Designing a nanobody against a DUF3783 domain-containing protein from Mesotoga

Target sequence: MSEAGHKRSILLYCDRSAFERLLDLFADVSLIDCKGQENEIIGEILENGEGVRKEKTGNGEDGLCYAVFDGFSDESLGNAIDTIRHYTGREWVFATTTESNLSWRMNELLIELTEEHNYFRKARQKKVE

Starting nanobody (VHH) sequence: QVQLVESGGGLVQPGGSLRLSCAASGRLPSYFRMNWVRQPPGKGLEWVSGISGDDGDTVYADSVEGRFTIIRDNDKKMVYLQMTSLKTEDTAVYYCAKDDLGTIRALLESVSEGQGTQVTVSS

The two are predicted to dock like this:
């Protein structure tokens, strides 16, 4: 059942095999492969679905994958997060679209998410002492 | 739609202590992170502290580390900020905000709509 009558989307930044594994798991959700769209504005990616495909520019793989949710309720977010983790086995960083970040470029968001992820991981390590 | 209400602010002397409270209207799912942000007079918002919902990990801005403690009580639907060794630079309106699974930058850009609670540190 769709939420509030509007489209739900997931912007995925991960390897192609993880993207393909997820394609069959989400009904009524637009999954968008964002590899190659690092310089595109997030709101425009959502409007266009997948824009003009570009050659991969060659940013190295760090082992992190990213999923950005648009149009999900809090309840449906939890279910989606669990599904993605369970069926792909990657290390994921999750985010939602916001009024503010819709005007950001994809690479800008990925950098901020990575820095925040590392900051919390570092704080967790200190707690063990 | 969880609503958050801040309280506990006031006037305190440098070196003093205060505890801020944030009451949630409903249950906070385990994946929510909770944050405190503040707005000093005439300045923009700055992030103060955050706490993860599922593992309780805490993180602090450098300016407050060692002096402030964030606490999350899921049973009472409360988040607290225990402030000690207060400085005049801590004077600000303090806001409680849930993490919408966005970045801290996005969080800061979205929080200006709340009422907050005023903390004033002066002699």
């Amino acid at each position: 059942m769709s939420e509030a009558g509007h489209k739900r989307s997931i912007l995925l930044y991960c390897d192609r095999s993880a993207f393909e594994r997820l394609l069959d798991l989400f009904a009524d959700v637009s999954l968008i492969d964002c590899k190659g769209q690092e310089n595109e504005i997030i709101g425009e990616i959502l409007e266009n679905g997948e824009g003009v495909r570009k050659e991969k520019t060659g940013n190295g793989e760090d082992g992190l994958c990213y999923a950005v949710f648009d149009g999900f309720s809090d309840e449906s977010l939890g279910n989606a997060i669990d599904t993605i983790r369970h069926y792909t086995g990657r290390e994921w960083v999750f985010a939602t679209t916001t009024e503010s970040n819709l005007s950001w470029r994809m690479n800008e968001l990925l950098i901020e998410l990575t820095e925040e992820h590392n900051y919390f991981r570092k704080a967790r390590q200190k707690k063990v002492e | 739609q969880v609503q958050l209400v801040e309280s506990g602010g006031g006037l305190v002397q440098p070196g003093g202590s205060l505890r801020l409270s944030c009451a949630a209207s409903g249950r906070l799912p385990s994946y929510f992170r909770m944050n405190w942000v503040r707005q000093p007079p005439g300045k923009g918002l700055e992030w103060v502290s955050g706490i993860s919902g599922d593992d309780g990990d805490t993180v602090y801005a450098d300016s407050v580390e060692g002096r402030f403690t964030i606490i999350r009580d899921n049973d009472k639907k409360m988040v607290y900020l225990q402030m000690t060794s207060l400085k005049t630079e801590d004077t600000a309106v303090y806001y409680c905000a849930k993490d919408d699974l966005g970045t801290i930058r996005a969080l800061l850009e979205s929080v200006s709509e709340g009422q907050g609670t005023q903390v004033t540190v002066s002699s």

The site on this Mesotoga protein combines helices with a strand and a loop. The binder's long third loop lays Leu101 against target Leu77 and the strand at Phe94 to Thr96, while binder Arg33 and Arg105 pair with target Glu116 and Glu108. Binder Asp55 and Asp57 meet a basic patch around target Arg124.

Residues are numbered sequentially along each chain, with no antibody numbering scheme, and every substitution is in the binder. All structures and binding effects here are predictions, not measurements, and may be mistaken.

Does L101V make the binder stick better to the target? No, predicted binding stays roughly where it was, and the starting design is kept. Leucine rests on target Leu77 and Phe94 to Thr96, with backbone hydrogen bonds to Ala95 and Thr96. The shorter valine trades these for a contact with target Thr98. Binder Phe32 meanwhile settles against target Ile81 and Phe94, which may compensate.

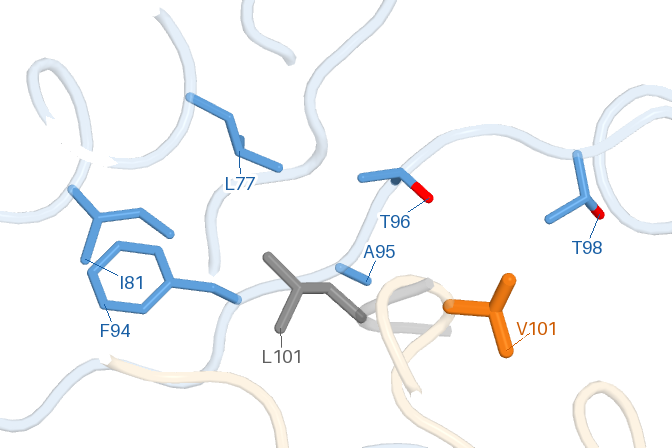
L101V with target Leu77, Phe94, Thr96 and Thr98, showing the old side chain in gray, the new one in orange and target residues in blue. Only one of the repeated predictions is pictured each time, with dashes for its possible hydrogen bonds; the description keeps to bonds found in a majority of the models.

What impact does R33G have on binding strength? Predicted strength decreases. Arginine forms a salt bridge with target Glu116 and lies against Phe120. Glycine has no side chain for either job, a likely reason that the design cannot be placed reliably on the target.

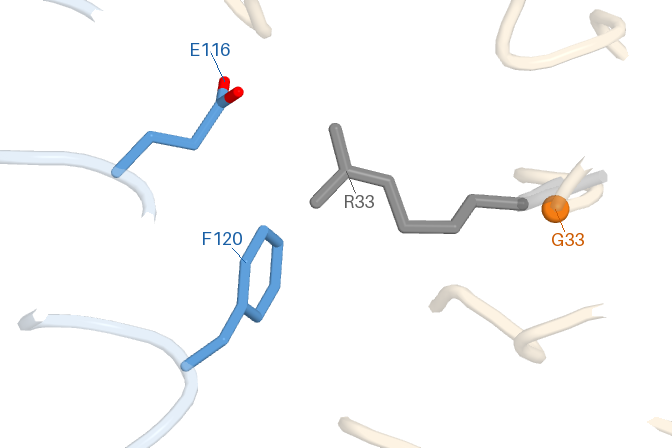
R33G with target Glu116 and Phe120.

Do Y31S and I104T compromise binding? Yes, modelled binding is compromised, and no dependable pose emerges. Binder Tyr31 originally touches target Gly78, while binder Ile104 leans on target Glu116 and hydrogen-bonds to it through the backbone. Smaller polar residues may cover these surfaces less well, though neither substitution is tested alone.

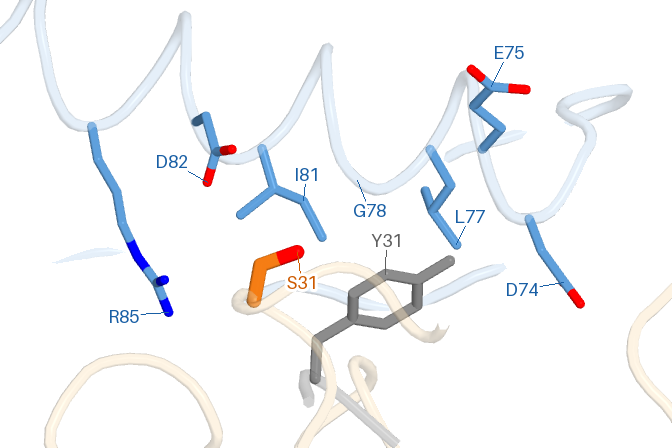
Y31S with target Leu77, Gly78, Ile81 and Asp82.

Would G56T, G102K and R105F disrupt binding? Yes, binding is predicted to suffer, and the binder's placement becomes uncertain. Binder Arg105 contacts target Trp104 and pairs with Glu108, a charge interaction that phenylalanine cannot supply. Both glycines only graze the target, but larger residues there could crowd the interface or strain the loops.

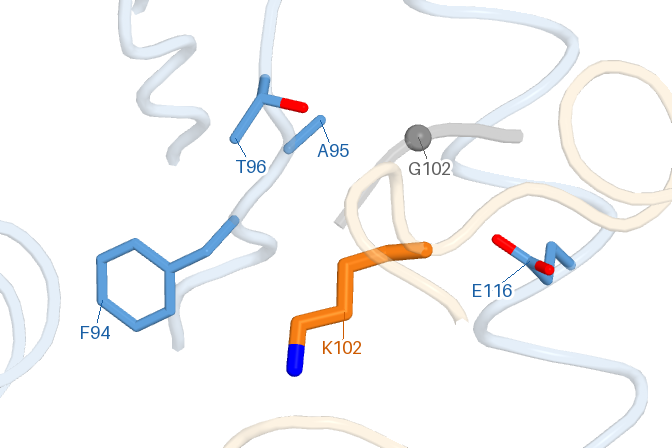
G102K with target Phe94, Ala95, Thr96 and Glu116.

How would you describe the impact of P29L, R33G and D100T? Negative, most likely, with no trustworthy pose predicted. Binder Pro29 has no lasting target contact, and binder Asp100 bonds to target Thr96 through its backbone. R33G, which removes the bridge to target Glu116, is already unfavorable alone and could suffice to explain the result.

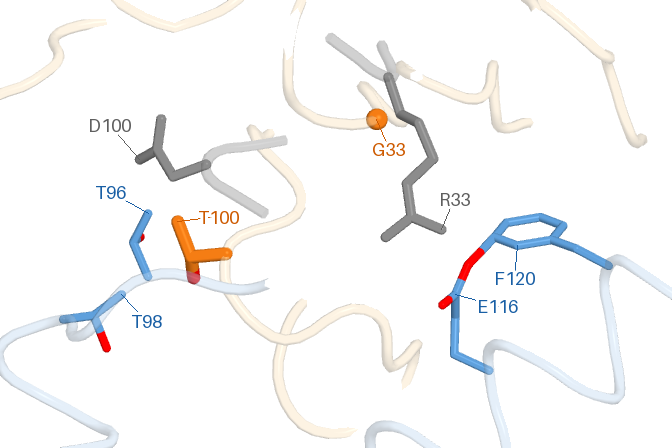
D100T and R33G with target Thr96, Thr98, Glu116 and Phe120.

What is the effect of D55T? Neutral, as predicted, so the starting design stays. The salt bridge to target Arg124 disappears, and threonine finds no steady partner. Binder Asp57 also pairs with that arginine, which may cushion the loss.

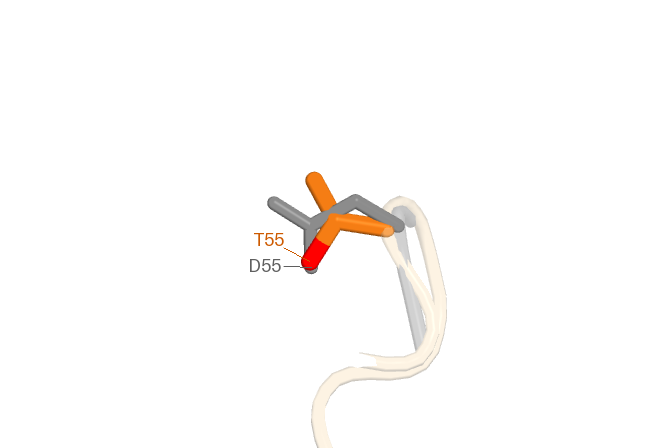
D55T, with the old binder laid onto the new pose.

Does A106E help the binder hold on to the target? Yes, it improves predicted binding. Alanine just brushes target Thr98, whereas glutamate hydrogen-bonds to Thr98 and Asn101 and rests against both and Trp104. The longer polar side chain appears to reach partners that a methyl group cannot. Elsewhere, binder Pro29 meets target Asp74, and binder Asp99 no longer sits near the like charge of target Glu116. This becomes the best design so far.

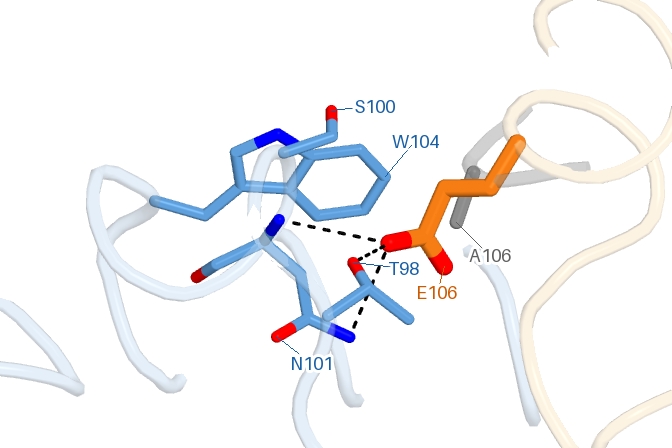
A106E with target Thr98, Ser100, Asn101 and Trp104.

What do Y31K, D100A and E106G do to binding strength? It is expected to decrease, and the complex has no convincing arrangement. Glycine erases the side-chain bonds to target Thr98 and Asn101. Binder Tyr31, which in the best design so far covers target Gly78 and Ile81 and hydrogen-bonds to Asp82, goes too. Alanine could in principle keep the backbone bond to target Thr96, but the three effects cannot be separated.

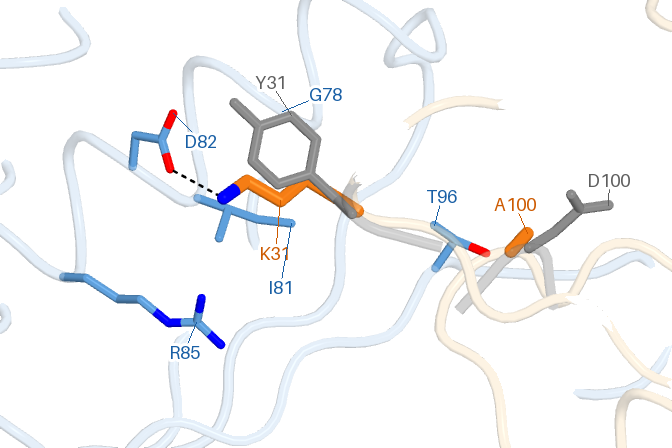
Y31K and D100A with target Gly78, Ile81, Asp82 and Thr96.

Can you tell whether I104K compromises binding? It does in the prediction, which yields no reliable pose. Isoleucine lies against target Glu116 and bonds to it through the backbone. Although lysine offers an opposite charge, a branched nonpolar side chain may seat this part of the loop better.

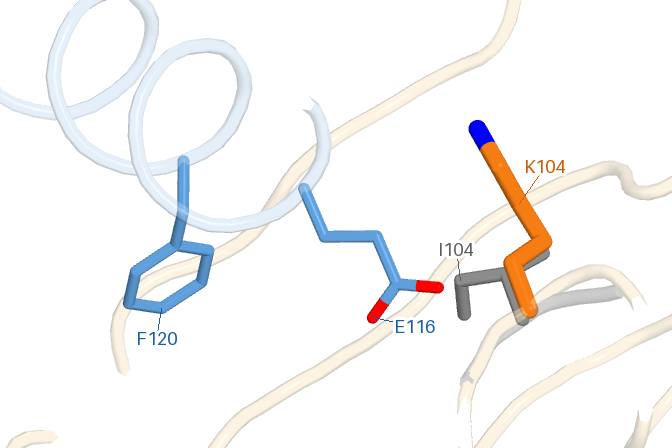
I104K with target Glu116 and Phe120.

Would T103R, I104R and E106F disrupt binding? Yes, modelled binding is disrupted, leaving the pose in doubt. Binder Thr103 fits against target Trp104 and Leu113, and binder Ile104 against target Glu116, where arginines may be too bulky. Phenylalanine also cannot make glutamate's hydrogen bonds to target Thr98 and Asn101. Any of these could contribute.

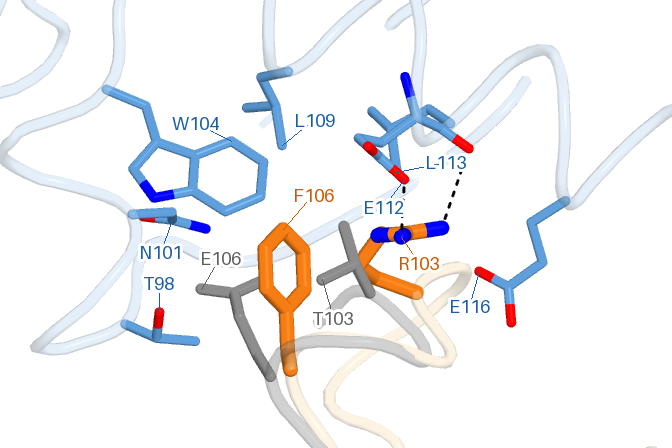
T103R and E106F with target Thr98, Asn101, Trp104 and Leu113.

How would you describe the impact of S52Y, D57A and T58M? Positive, most likely, according to the prediction. Binder Ser52 has no steady contact, but tyrosine lies against target Arg124, and aromatic rings generally suit arginine's flat, charged end. Binder Ala57 still touches that arginine without the salt bridge. Binder Met58 gives up threonine's hydrogen bonds to target Lys127 and only skims Ala123. The tyrosine may outweigh these losses, but it is not tested alone. All three join A106E in the best design so far.

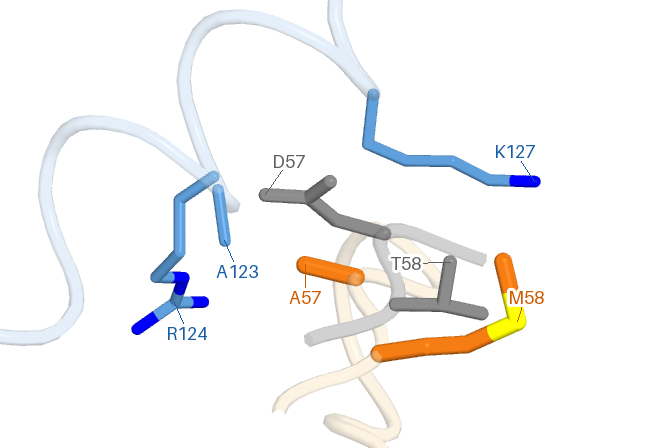
D57A and T58M with target Ala123, Arg124 and Lys127.

What is the effect of M58V? Negative, as computed. Both side chains scarcely reach target Ala123, and binder Tyr60 even gains a backbone hydrogen bond to target Tyr119. The contacts do not explain the decline.

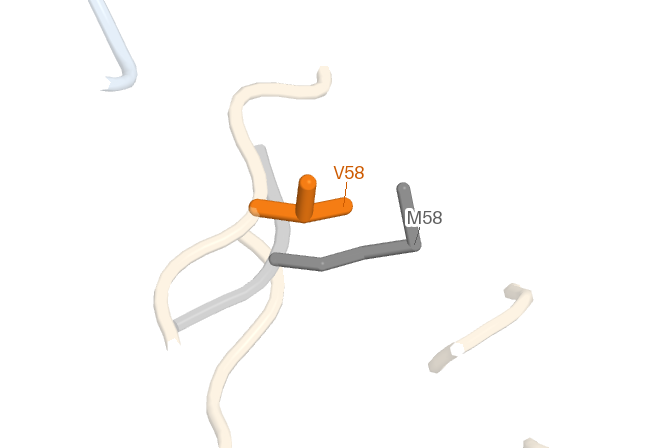
M58V, with no target residue near enough to be drawn.

Does D55M make the binder stick better? No, it makes predicted binding worse. Methionine loses the salt bridge to target Arg124 and makes only glancing contact with Arg85. Unlike in the D55T design, binder Asp57 is gone, so the charge at position 55 may now matter more.

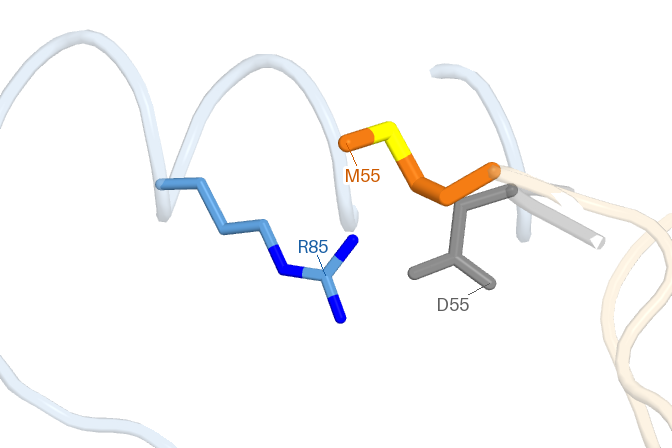
D55M with target Arg85, the old binder laid onto the new pose.

Can you identify the impact of F32L and D55S on binding strength? Computed strength decreases. Binder Phe32 touches target Leu77 and binder Asp55 pairs with target Arg124, while neither replacement holds a steady contact. New contacts from binder Tyr31 to target Leu77 and binder Val59 to target Ala123 apparently fall short of compensating.

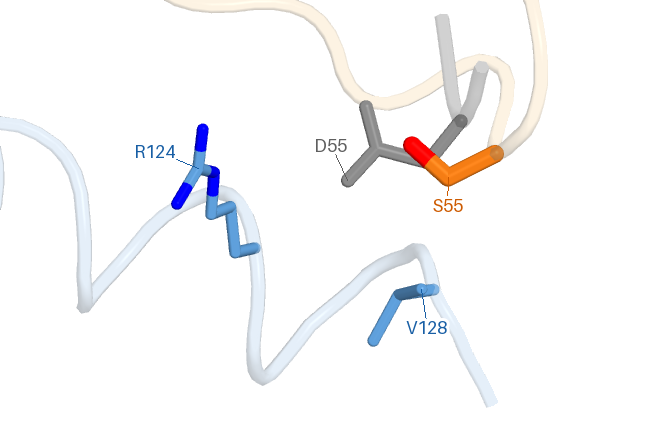
D55S with target Arg124 and Val128.

Is binding compromised by Y52S, D55G and A57D? Yes, it is predicted to be. Binder Asp57 regains its salt bridge to target Arg124, but the tyrosine contact and the bridge from position 55 vanish, as does a bridge between binder Asp54 and target Arg85. One restored charge pair seems too little to repay these losses.

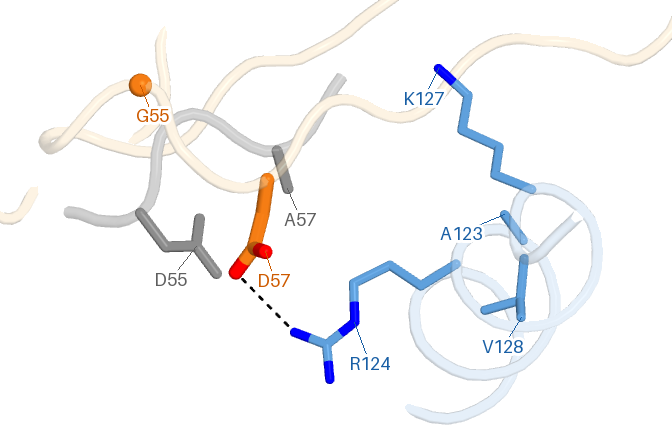
A57D and D55G with target Ala123, Arg124 and Lys127.

Would Y31L and D100Q disrupt binding? No, they greatly enhance predicted binding. Leucine gives up tyrosine's contacts with target Gly78 and Asp82 and sits on nonpolar Leu77 and Ile81. Glutamine keeps the backbone bond to target Thr96, touches Leu77 and hydrogen-bonds to Asp74, an acid that aspartate would tend to repel. The pair seems to match this oily patch and its acidic edge, despite lost contacts from binder Phe32 to target Leu77 and binder Asp54 to target Arg85. Both are carried forward, their separate shares unknown.

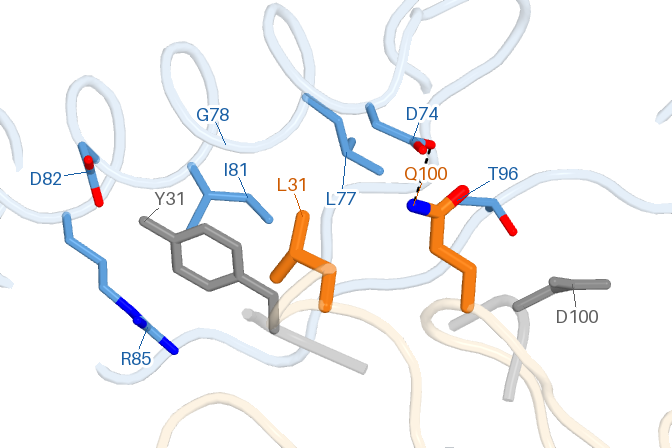
Y31L and D100Q with target Asp74, Leu77, Ile81 and Thr96.

What is the effect of D54W? Negative, and by a large predicted margin. Tryptophan exchanges a salt bridge with target Arg124 for contacts with Ile81, Arg85 and Phe94. Meanwhile binder Leu31 loses target Ile81, binder Leu101 loses target Phe94, and binder Gln100 loses its bond to target Asp74. The large ring probably displaces neighbors that already fit well.

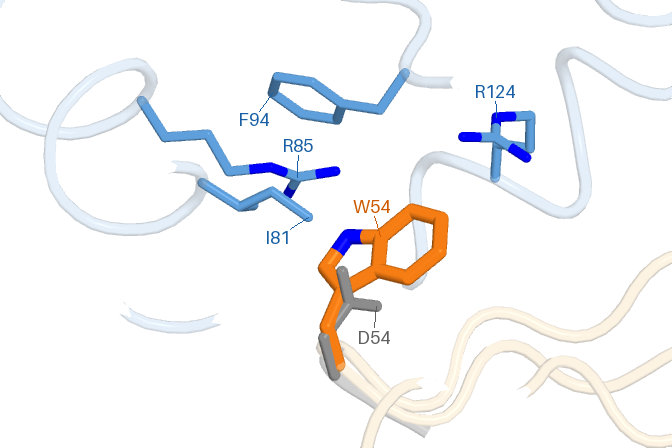
D54W with target Ile81, Arg85, Phe94 and Arg124, the old binder laid onto the new pose.

The best design overall carries Y31L, S52Y, D57A, T58M, D100Q and A106E. It has a confidently modelled interface and is predicted to bind far better than the start.

Final sequence: QVQLVESGGGLVQPGGSLRLSCAASGRLPSLFRMNWVRQPPGKGLEWVSGIYGDDGAMVYADSVEGRFTIIRDNDKKMVYLQMTSLKTEDTAVYYCAKDQLGTIRELLESVSEGQGTQVTVSS

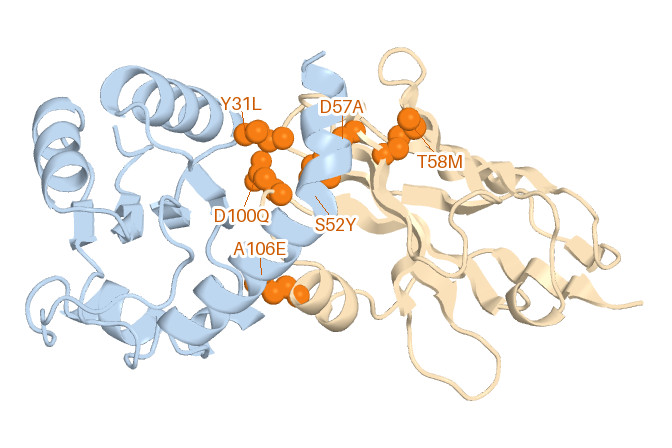
The final complex, with the target in pale blue, the binder in pale orange and side chains that differ from the start as orange spheres.

For this target, the predictions favor nonpolar side chains at binder positions 31 and 101 over target Leu77, Ile81 and Phe94, with a neutral hydrogen-bond donor at binder position 100 facing target Asp74. They favor glutamate at binder position 106 to reach target Thr98 and Asn101. Around target Arg124, the preferred binder combination is aromatic Tyr52, acidic Asp54 and Asp55, and small Ala57, with methionine preferred to valine at 58 for unclear reasons.

The predictions also favor keeping binder Arg33 opposite target Glu116, and binder Ile104 against target Glu116 and Phe120. Binder Arg105, paired with target Glu108 and Glu112, and compact binder Thr103, against target Leu113, look worth keeping too, though they change only alongside other residues. The changes to avoid are stripping the side chain from binder position 33, putting a positive charge at 104, removing the acid at 55 once 57 is neutral, and adding a bulky ring at 54, where new contacts come at the expense of existing ones.